The target was a DUF2383 domain-containing protein from Acidimicrobiales.

Target sequence: MASTDEKVTKDLIETLEDGKVGFGKAADKLDADGRGDIAQQFRGYADQRGRFAQELRDLAAQYGDQVDEDSSLLGALHRGWMSIKDAVSGDDAQGVLDAAEQGEDHAKAEYADALKADISSHLRTVVERQATQVKLVHDEVKALRDRAR

Starting nanobody, numbered sequentially along the chain: DVQLVESGGGLVNPGGSLRLSCAASGRTFSATTMGWFRQAPGKEREFVVAITPVGGTKDAVSLEGRFTISRDNAKNTVYLQINSLRPEDTAVYYCASQGFFVLSIKIRADRYAYWGQGTLVTVSS

Predicted starting complex, target first:
């Protein structure tokens, strides 16, 4: 059985990789629809999510935590990405922003649950800092969604 | 946004089979992970099985593979095939959808954004 640190780390990495893929493809759609301004912001968010995922992987390696990422996980995310692209292909910017805000609600909830879990102090310190940044992105995406309404 | 309507519930004998349907409407069906949960009287909703937009599946290990999910994107419909029904399978069965940016299958109910009204399956004892 994986430890609490290992389970939380796996869950957060999955959430962060989902967000990286989601924000990247949302940005591509926004560019195609003439909203390069929002697209640039979304690409920044995607980069952040990738950095946070790698930070968690590095921390796990430092402390000997075994994080069992399915070897097909990146492949599944890539195939899921193709489905997201198709789903938003006919949508205006409002649809993309609604989807992004809903996904960020999810990311925020995952971090809140991680902080409620009985995780080690070294993992908690990193997760708390990341949670602050996830909340900031959530609030920015929500503001963008609300202005587009 | 997304509306989910389950059907196909009813009374069945032990050892029987049942196929539940979940009709979805809204623009996110083909891009979202769909799942089935169930709730027996007095219990919390529990994960049964889910399927990604591209056909990857995950089921609850405790259900021993008796529950199979499939999807037909042309009909915006998800199916749950339940085999070898047992009295403990009696529950309200719910169709649910994860959000658009949630690509990995989650097993927690609070990770699903949209829910149907449920359909009752009763297995006679």
């Amino acid at each position: 059985m994986a430890s609490t640190d290992e389970k939380v780390t796996k869950d957060l990495i999955e959430t962060l990789e989902d967000g990286k893929v989601g924000f990247g493809k949302a940005a591509d759609k926004l560019d195609a629809d003439g909203r390069g301004d929002i697209a640039q912001q979304f690409r920044g968010y995607a980069d952040q999510r990738g950095r946070f995922a790698q930070e968690l992987r590095d921390l796990a390696a430092q402390y000997g935590d075994q994080v069992d990422e399915d070897s097909s996980l990146l492949g599944a995310l890539h195939r899921g990405w193709m489905s997201i692209k198709d789903a938003v292909s006919g949508d205006d910017a409002q649809g993309v922003l609604d989807a992004a805000e809903q996904g960020e609600d999810h990311a925020k909830a995952e971090y809140a649950d991680a902080l409620k879990a009985d995780i080690s102090s070294h993992l908690r310190t990193v997760v708390e800092r990341q949670a602050t940044q996830v909340k900031l992105v959530h609030d920015e995406v929500k503001a963008l969604r609300d202005r587009a309404r | 946004d997304v509306q989910l309507v389950e059907s196909g519930g009813g009374l069945v004998n032990p050892g029987g089979s049942l196929r539940l349907s979940c009709a979805a409407s809204g623009r996110t069906f083909s891009a979202t992970t769909m799942g089935w949960f169930r709730q027996a009287p007095g219990k919390e909703r529990e994960f049964v099985v889910a399927i990604t937009p591209v056909g990857g599946t995950k089921d609850a290990v405790s259900l021993e593979g008796r529950f199979t999910i499939s999807r037909d994107n042309a009909k915006n419909t998800v199916y749950l095939q339940i085999n070898s029904l047992r009295p403990e399978d009696t529950a309200v069965y719910y169709c649910a959808s994860q959000g658009f940016f949630v690509l990995s299958i989650k097993i927690r109910a609070d990770r699903y954004a949209y829910w149907g009204q449920g359909t009752l399956v009763t297995v006679s004892s």

Every structure and binding outcome described here was computed, not measured in an experiment.

The first mutant had glycine in place of Ser104 and glutamine in place of Arg108, both in the binder's CDR3 loop. Ser104 had grazed the target's Glu14, Asp18, Leu73 and Leu77, while Arg108 had formed a salt bridge with its Asp113. The mutant ranked lower than the starting design, which remained the running best. No reliable bound arrangement emerged. Added flexibility or the lost charge could have been responsible.

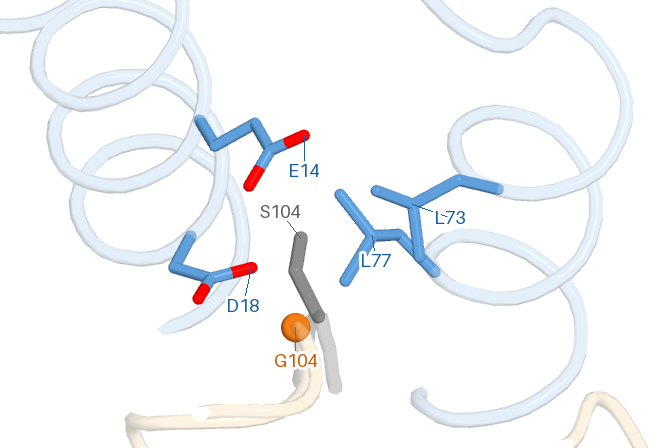
Glycine (orange) in place of the binder's Ser104 (gray), with the target's Glu14, Asp18, Leu73 and Leu77 (blue). Here and below, any dashes link polar atoms that lie close in one sampled model; only those that persist from model to model count as bonds in the text.

Next came tyrosine in place of Phe29 in CDR1 and alanine in place of Leu103 in CDR3. Phe29 had made no consistent contact; Leu103 had rested against the target's Asp18 and Leu77, with a backbone hydrogen bond to Asp18. Predicted affinity increased, and both replacements were kept. Tyr29 found no regular partner, while Ala103 retained the hydrogen bond and the Leu77 contact. Leucine's bulk therefore seemed dispensable, although neither replacement could be credited alone.

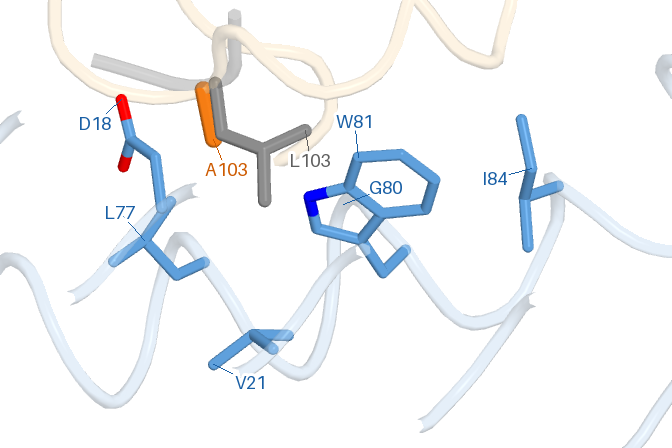
Alanine in place of Leu103, near the target's Asp18, Leu77, Gly80 and Trp81.

Alanine in place of Val54 in CDR2 was paired with arginine in place of Lys106 in CDR3. The valine had packed against the target's Ala76 and Arg79, and the lysine had only brushed its Glu14 and Glu110. The pair came out behind in the prediction and was dropped. Arg106 formed salt bridges with the target's Glu14 and Asp18, while Ala54 touched only Arg79. New salt bridges were evidently no guarantee of a better design.

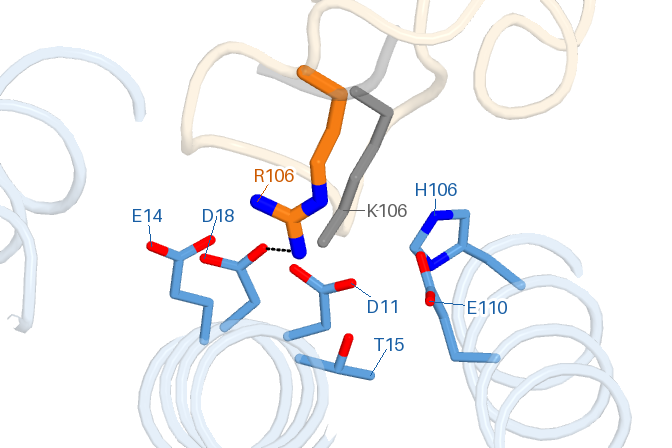
Arginine in place of Lys106, with target residues including Glu14, Thr15, Asp18 and Glu110.

The fourth mutant carried histidine in place of Ala31 in CDR1 and asparagine in place of Gln98 in CDR3. Ala31 had lightly touched the target's Gly80 and Ser83, whereas Gln98 had lacked a steady partner. Together they were expected to hurt, and neither was kept. The binder could not be placed with confidence. A histidine ring may have crowded the target helix, but an effect of Asn98 on loop shape was also possible.

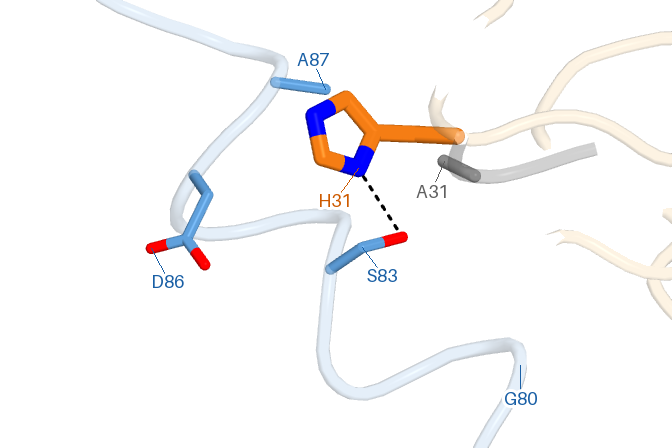
Histidine in place of Ala31, beside the target's Gly80, Ser83, Asp86 and Ala87.

Lysine in place of Arg27 in CDR1 came with valine in place of Pro53 in CDR2. In the running best, Arg27 had just reached the target's Gly95, and Pro53 had lain against its Gly80. The modelled interface improved, making this the new running best. Lys27 grazed the target's Ser89 and Gly95, and Val53 made no lasting contact. Elsewhere, binder Gln98 gained a backbone hydrogen bond to target Gln102, and binder Ser104 settled against target Glu14. The benefit may thus have been indirect, arising from how the loops sat.

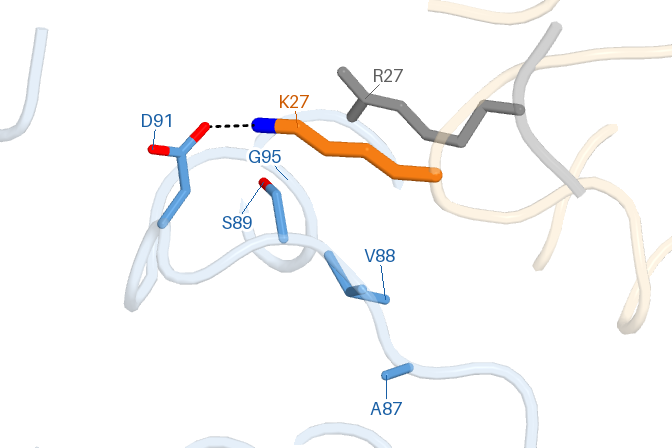
Lysine in place of Arg27, near the target's Ala87, Ser89, Asp91 and Gly95.

The next mutant put arginine in place of Ser30 in CDR1 and alanine in place of Val102 in CDR3. Ser30 had made no regular contact, and Val102 had leaned on the target's His106. Predicted affinity decreased, so the running best stood. Arg30 found no steady partner and Ala102 still met His106, but the binder's Gln98 and Ala113 both lost their contacts with target Gln102. Alanine perhaps supported the loop less well than valine, though the arginine could also have contributed.

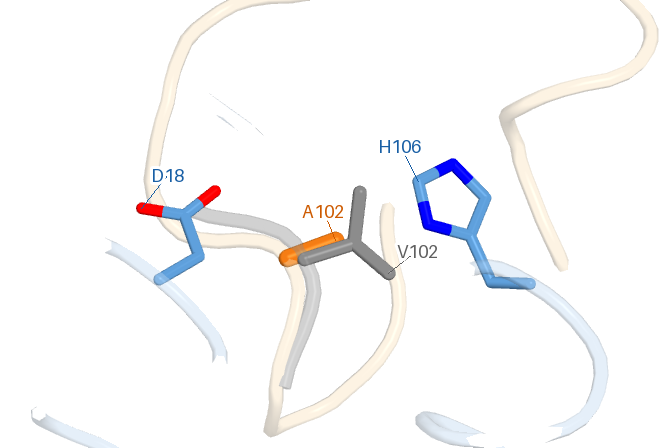
Alanine in place of Val102, with the target's Asp18 and His106.

Within CDR3, methionine in place of Ala103 was combined with lysine in place of Ala113. Ala103 had touched the target's Leu77 and bonded through its backbone to Asp18; Ala113 had sat against target Gln102. This mutant ranked lower and was set aside. Both positions kept those contacts, and Met103 also reached the target's Gly80 and Trp81. However, binder Gln98 lost its bond to Gln102, and binder Ser104 its packing against target Glu14. The longer side chains may have nudged the rest of the loop out of position.

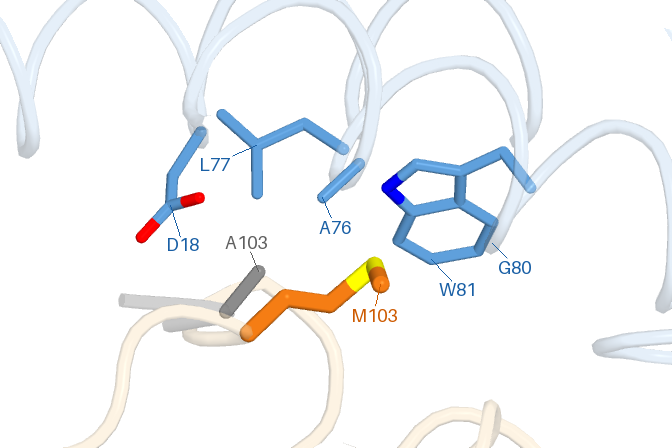
Methionine in place of Ala103, among the target's Asp18, Leu77, Gly80 and Trp81.

Threonine in place of Ser104 was then tried alone. This CDR3 serine had packed against the target's Glu14 and hydrogen-bonded to its Asp18 through both backbone and side chain. The prediction was essentially unchanged, and serine stayed. Threonine reproduced the same contacts, presumably because it preserved the hydroxyl group and its extra methyl found room without adding anything useful.

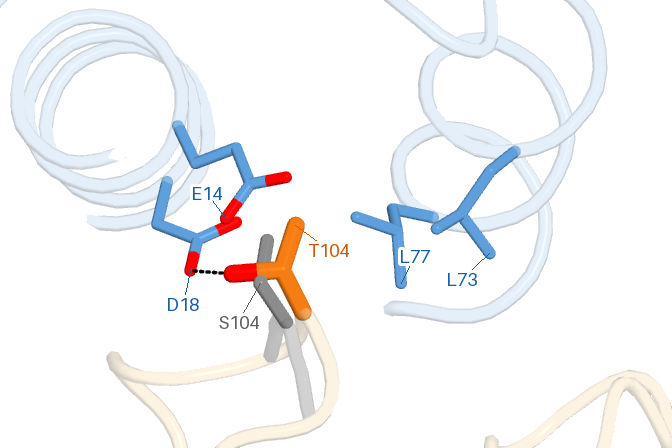
Threonine in place of Ser104, beside the target's Glu14, Asp18, Leu73 and Leu77.

The ninth mutant had glycine in place of Arg108, the CDR3 residue that had formed a salt bridge with the target's Asp113. It came out far behind in the prediction and was discarded. The modelling gave no dependable complex, as had happened when glutamine occupied this position in the first mutant. This single replacement pointed to the charge pair as an anchor, though glycine may also have loosened the backbone.

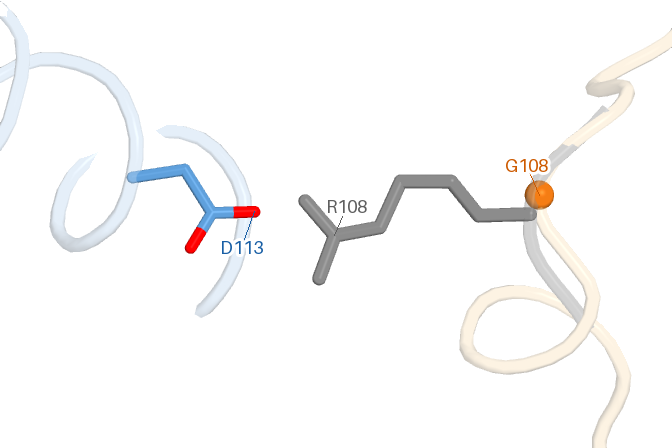
Glycine in place of Arg108, with the target's Asp113.

Glycine in place of Phe101 followed, also in CDR3. The phenylalanine had packed against the target's Gly22, Phe23, Ala99, Ala100 and Gly103. This mutant ranked higher and became the running best. Gly101 only skimmed the target's Trp81, Ala99, Gln102 and Gly103, but the binder shifted. Its Phe100 gained packing against target Val88 and a backbone hydrogen bond to Gln102, and its Ala103 reached target Gly80. In exchange, binder Val54 left target Ala76, binder Gln98 lost its bond to Gln102, and binder Arg111 stopped packing against target Glu110. Removing the ring probably let neighbouring residues sit more favorably, despite all the contacts it had made.

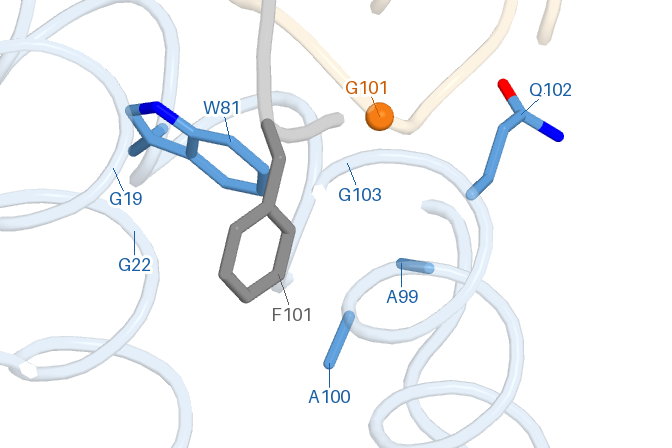
Glycine in place of Phe101, near the target's Gly22, Trp81, Ala99, Gln102 and Gly103.

One position earlier in the loop came proline in place of Phe100, which had lain against the target's Val88 and bonded through its backbone to Gln102. Predicted affinity decreased sharply, and phenylalanine was retained. No trustworthy binding position was found. With no aromatic ring, no backbone amide hydrogen and restricted geometry, proline could have disrupted the packing and the hydrogen bond at once.

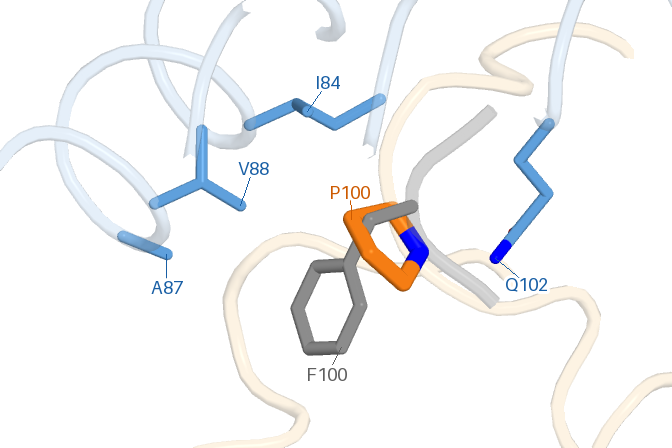
Proline in place of Phe100, laid onto the earlier design's pose, with the target's Ile84, Ala87, Val88 and Gln102.

In CDR2, asparagine in place of Thr52 altered a residue that had made no consistent contact with the target. The mutant ranked about level with the running best and was not adopted. Asn52 had no steady partner either, so exchanging one small polar side chain for another apparently mattered little here.

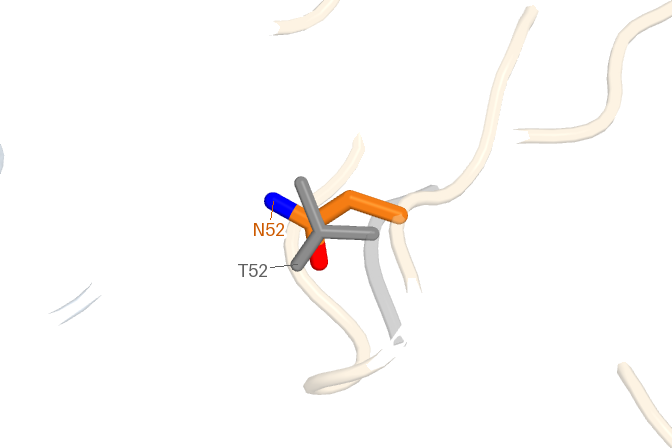
Asparagine in place of Thr52, with no target residue close enough to be drawn.

Alanine in place of Val54 then returned on its own. By this stage the CDR2 valine touched only the target's Arg79. The replacement was expected to help and was carried forward. Ala54 packed against both Ala76 and Arg79 of the target, suggesting that a smaller side chain fitted closer to that helix. The earlier setback with this replacement may have come from the accompanying Arg106, or from the different way the binder sat at the time.

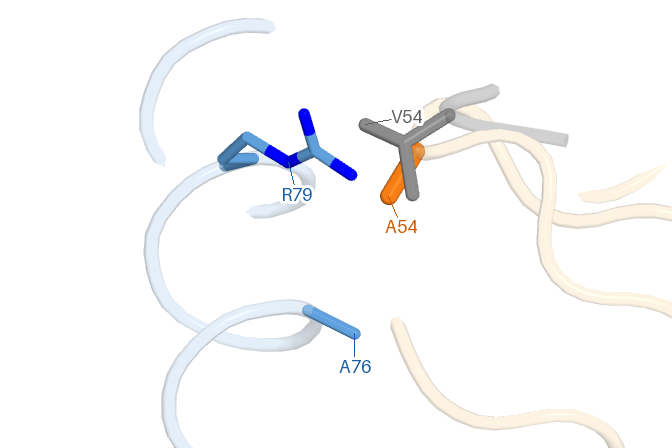
Alanine in place of Val54, beside the target's Ala76 and Arg79.

Another CDR3 mutant combined tyrosine in place of Phe100 with isoleucine in place of Gly101. Phe100 had held its contacts with the target's Val88 and Gln102, while Gly101 had brushed the target's Trp81, Ala99, Gln102 and Gly103. The pair ranked far lower and was rejected. No bound structure could be predicted with confidence. Branched isoleucine may not have fitted the arrangement adopted around glycine, or the tyrosine hydroxyl may have suited a nonpolar patch poorly; the two effects could not be separated.

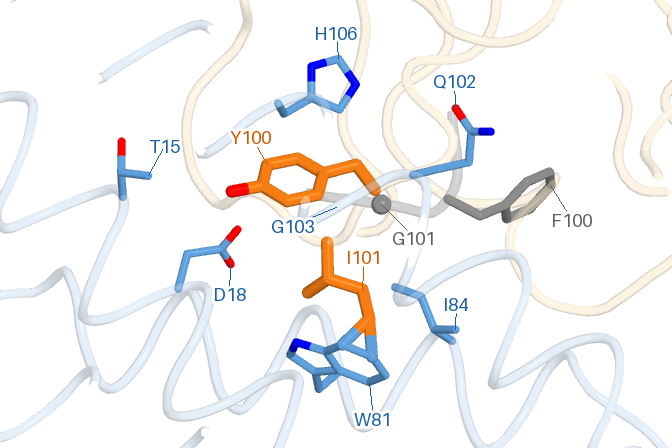
Tyrosine in place of Phe100 and isoleucine in place of Gly101, near the target's Trp81, Ile84, Gln102 and Gly103.

Serine in place of Ala54 added a hydroxyl to the CDR2 side chain that had rested on the target's Ala76 and Arg79. The modelled interface deteriorated, so alanine remained. Ser54 kept the Arg79 contact but lost Ala76. Taken with the valine result, this suggested a preference for a side chain that was both small and nonpolar.

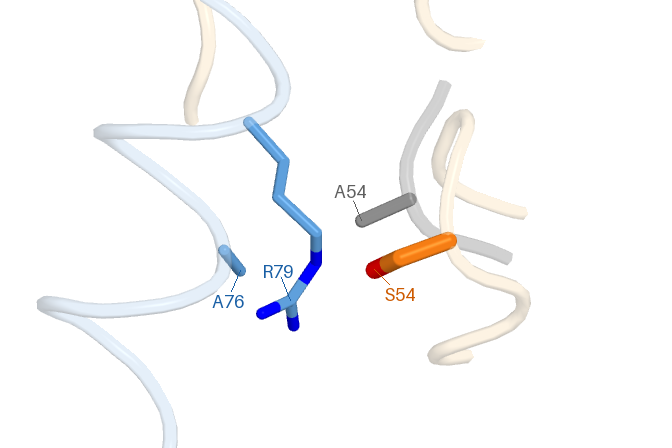
Serine in place of Ala54, with the target's Ala76 and Arg79.

Lysine in place of Ile105 changed a CDR3 residue that had only grazed the target's Glu14. The replacement was expected to hurt badly and was not kept. It left no reliable model of the complex, and so faint an original contact did not explain so large an effect. Isoleucine may have supported the loop's own fold in a way that a charged side chain could not.

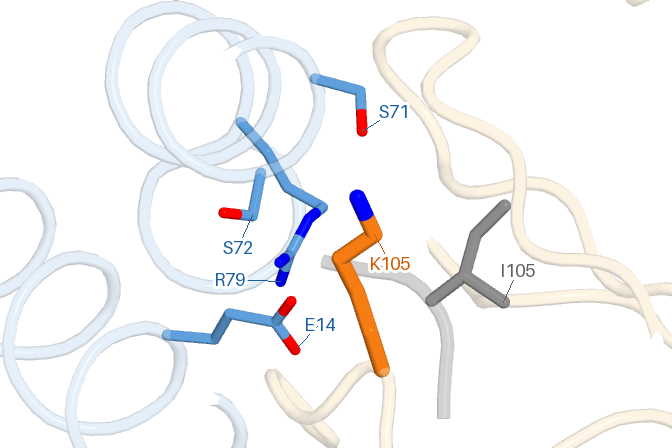
Lysine in place of Ile105, near the target's Glu14, Ser71, Ser72 and Arg79.

Lysine in place of Ser30 in CDR1 was tested with isoleucine in place of Val53 in CDR2. Both old residues had lightly touched the target's Ser83, and Val53 also its Gly80. This mutant fell far behind the running best in the prediction. Ile53 packed against Ser83, while Lys30 had no steady contact. Binder Tyr29 gained the target's Ala87 and Val88, and binder Thr32 its Ile84. However, binder Lys27 lost a hydrogen bond to the backbone of Ala87, and binder Ala54 lost target Ala76. The larger residues may have rearranged both loops, trading useful contacts for less useful ones.

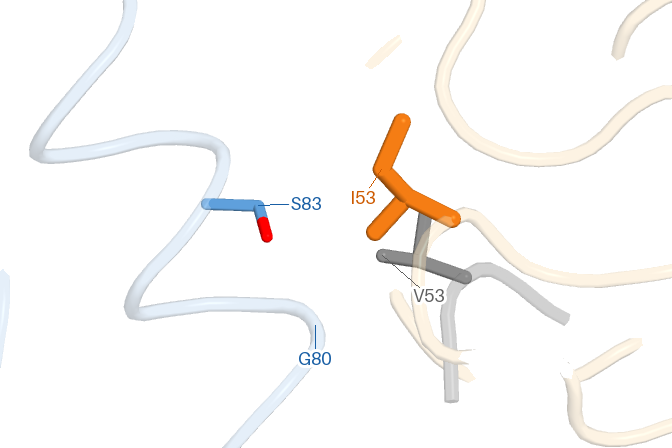
Isoleucine in place of Val53, beside the target's Gly80 and Ser83.

The best design overall was therefore the thirteenth mutant, which ranked far higher than the start and had a confidently predicted interface. It carried lysine in place of Arg27, tyrosine in place of Phe29, valine in place of Pro53, alanine in place of Val54, glycine in place of Phe101 and alanine in place of Leu103.

Final sequence: DVQLVESGGGLVNPGGSLRLSCAASGKTYSATTMGWFRQAPGKEREFVVAITVAGGTKDAVSLEGRFTISRDNAKNTVYLQINSLRPEDTAVYYCASQGFGVASIKIRADRYAYWGQGTLVTVSS

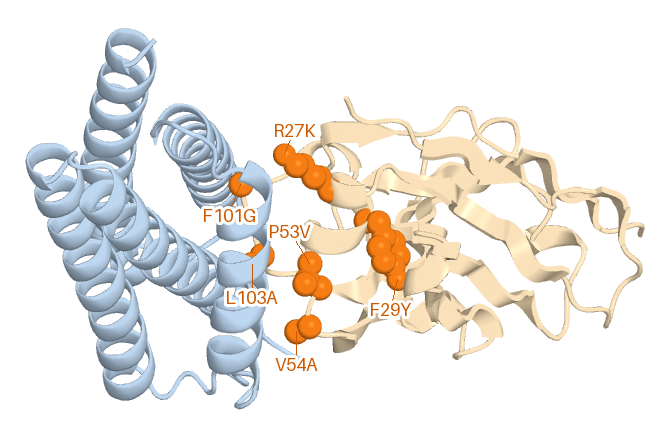
The whole final complex, with the target in pale blue, the binder in pale orange and the side chains that differ from the start as orange spheres.

Against this helical site, the predictions favored an interface carried mainly by CDR3. Positive charge suited binder positions 108 and 111: both arginines paired with the target's Asp113, and Arg111 also paired with its Glu110 and lay against its His106 and Ala109. Target Asp18 was held by the binder's backbone at 103 and 104 and by a hydroxyl at 104, where serine and threonine served about equally. Binder Phe100 and Val102 supplied nonpolar packing against target Val88 and His106, respectively, with the Phe100 backbone bonding to target Gln102. The binder's Lys106 and Lys27 added hydrogen bonds to the target's Thr15 and Ala87 backbone.

Close to the helices, the predictions favored small binder residues: glycine at 101, alanine at 54 and, less certainly because it was never changed alone, alanine at 103. They argued against removing Arg108, or placing proline at 100, lysine at 105 or serine at 54. They also disfavored the larger side chains tried jointly at 100 and 101, and at 30 and 53. Extra bulk repeatedly added contacts without raising predicted affinity, so the favored design kept its charged and hydrogen-bonding anchors and left the loops room to settle.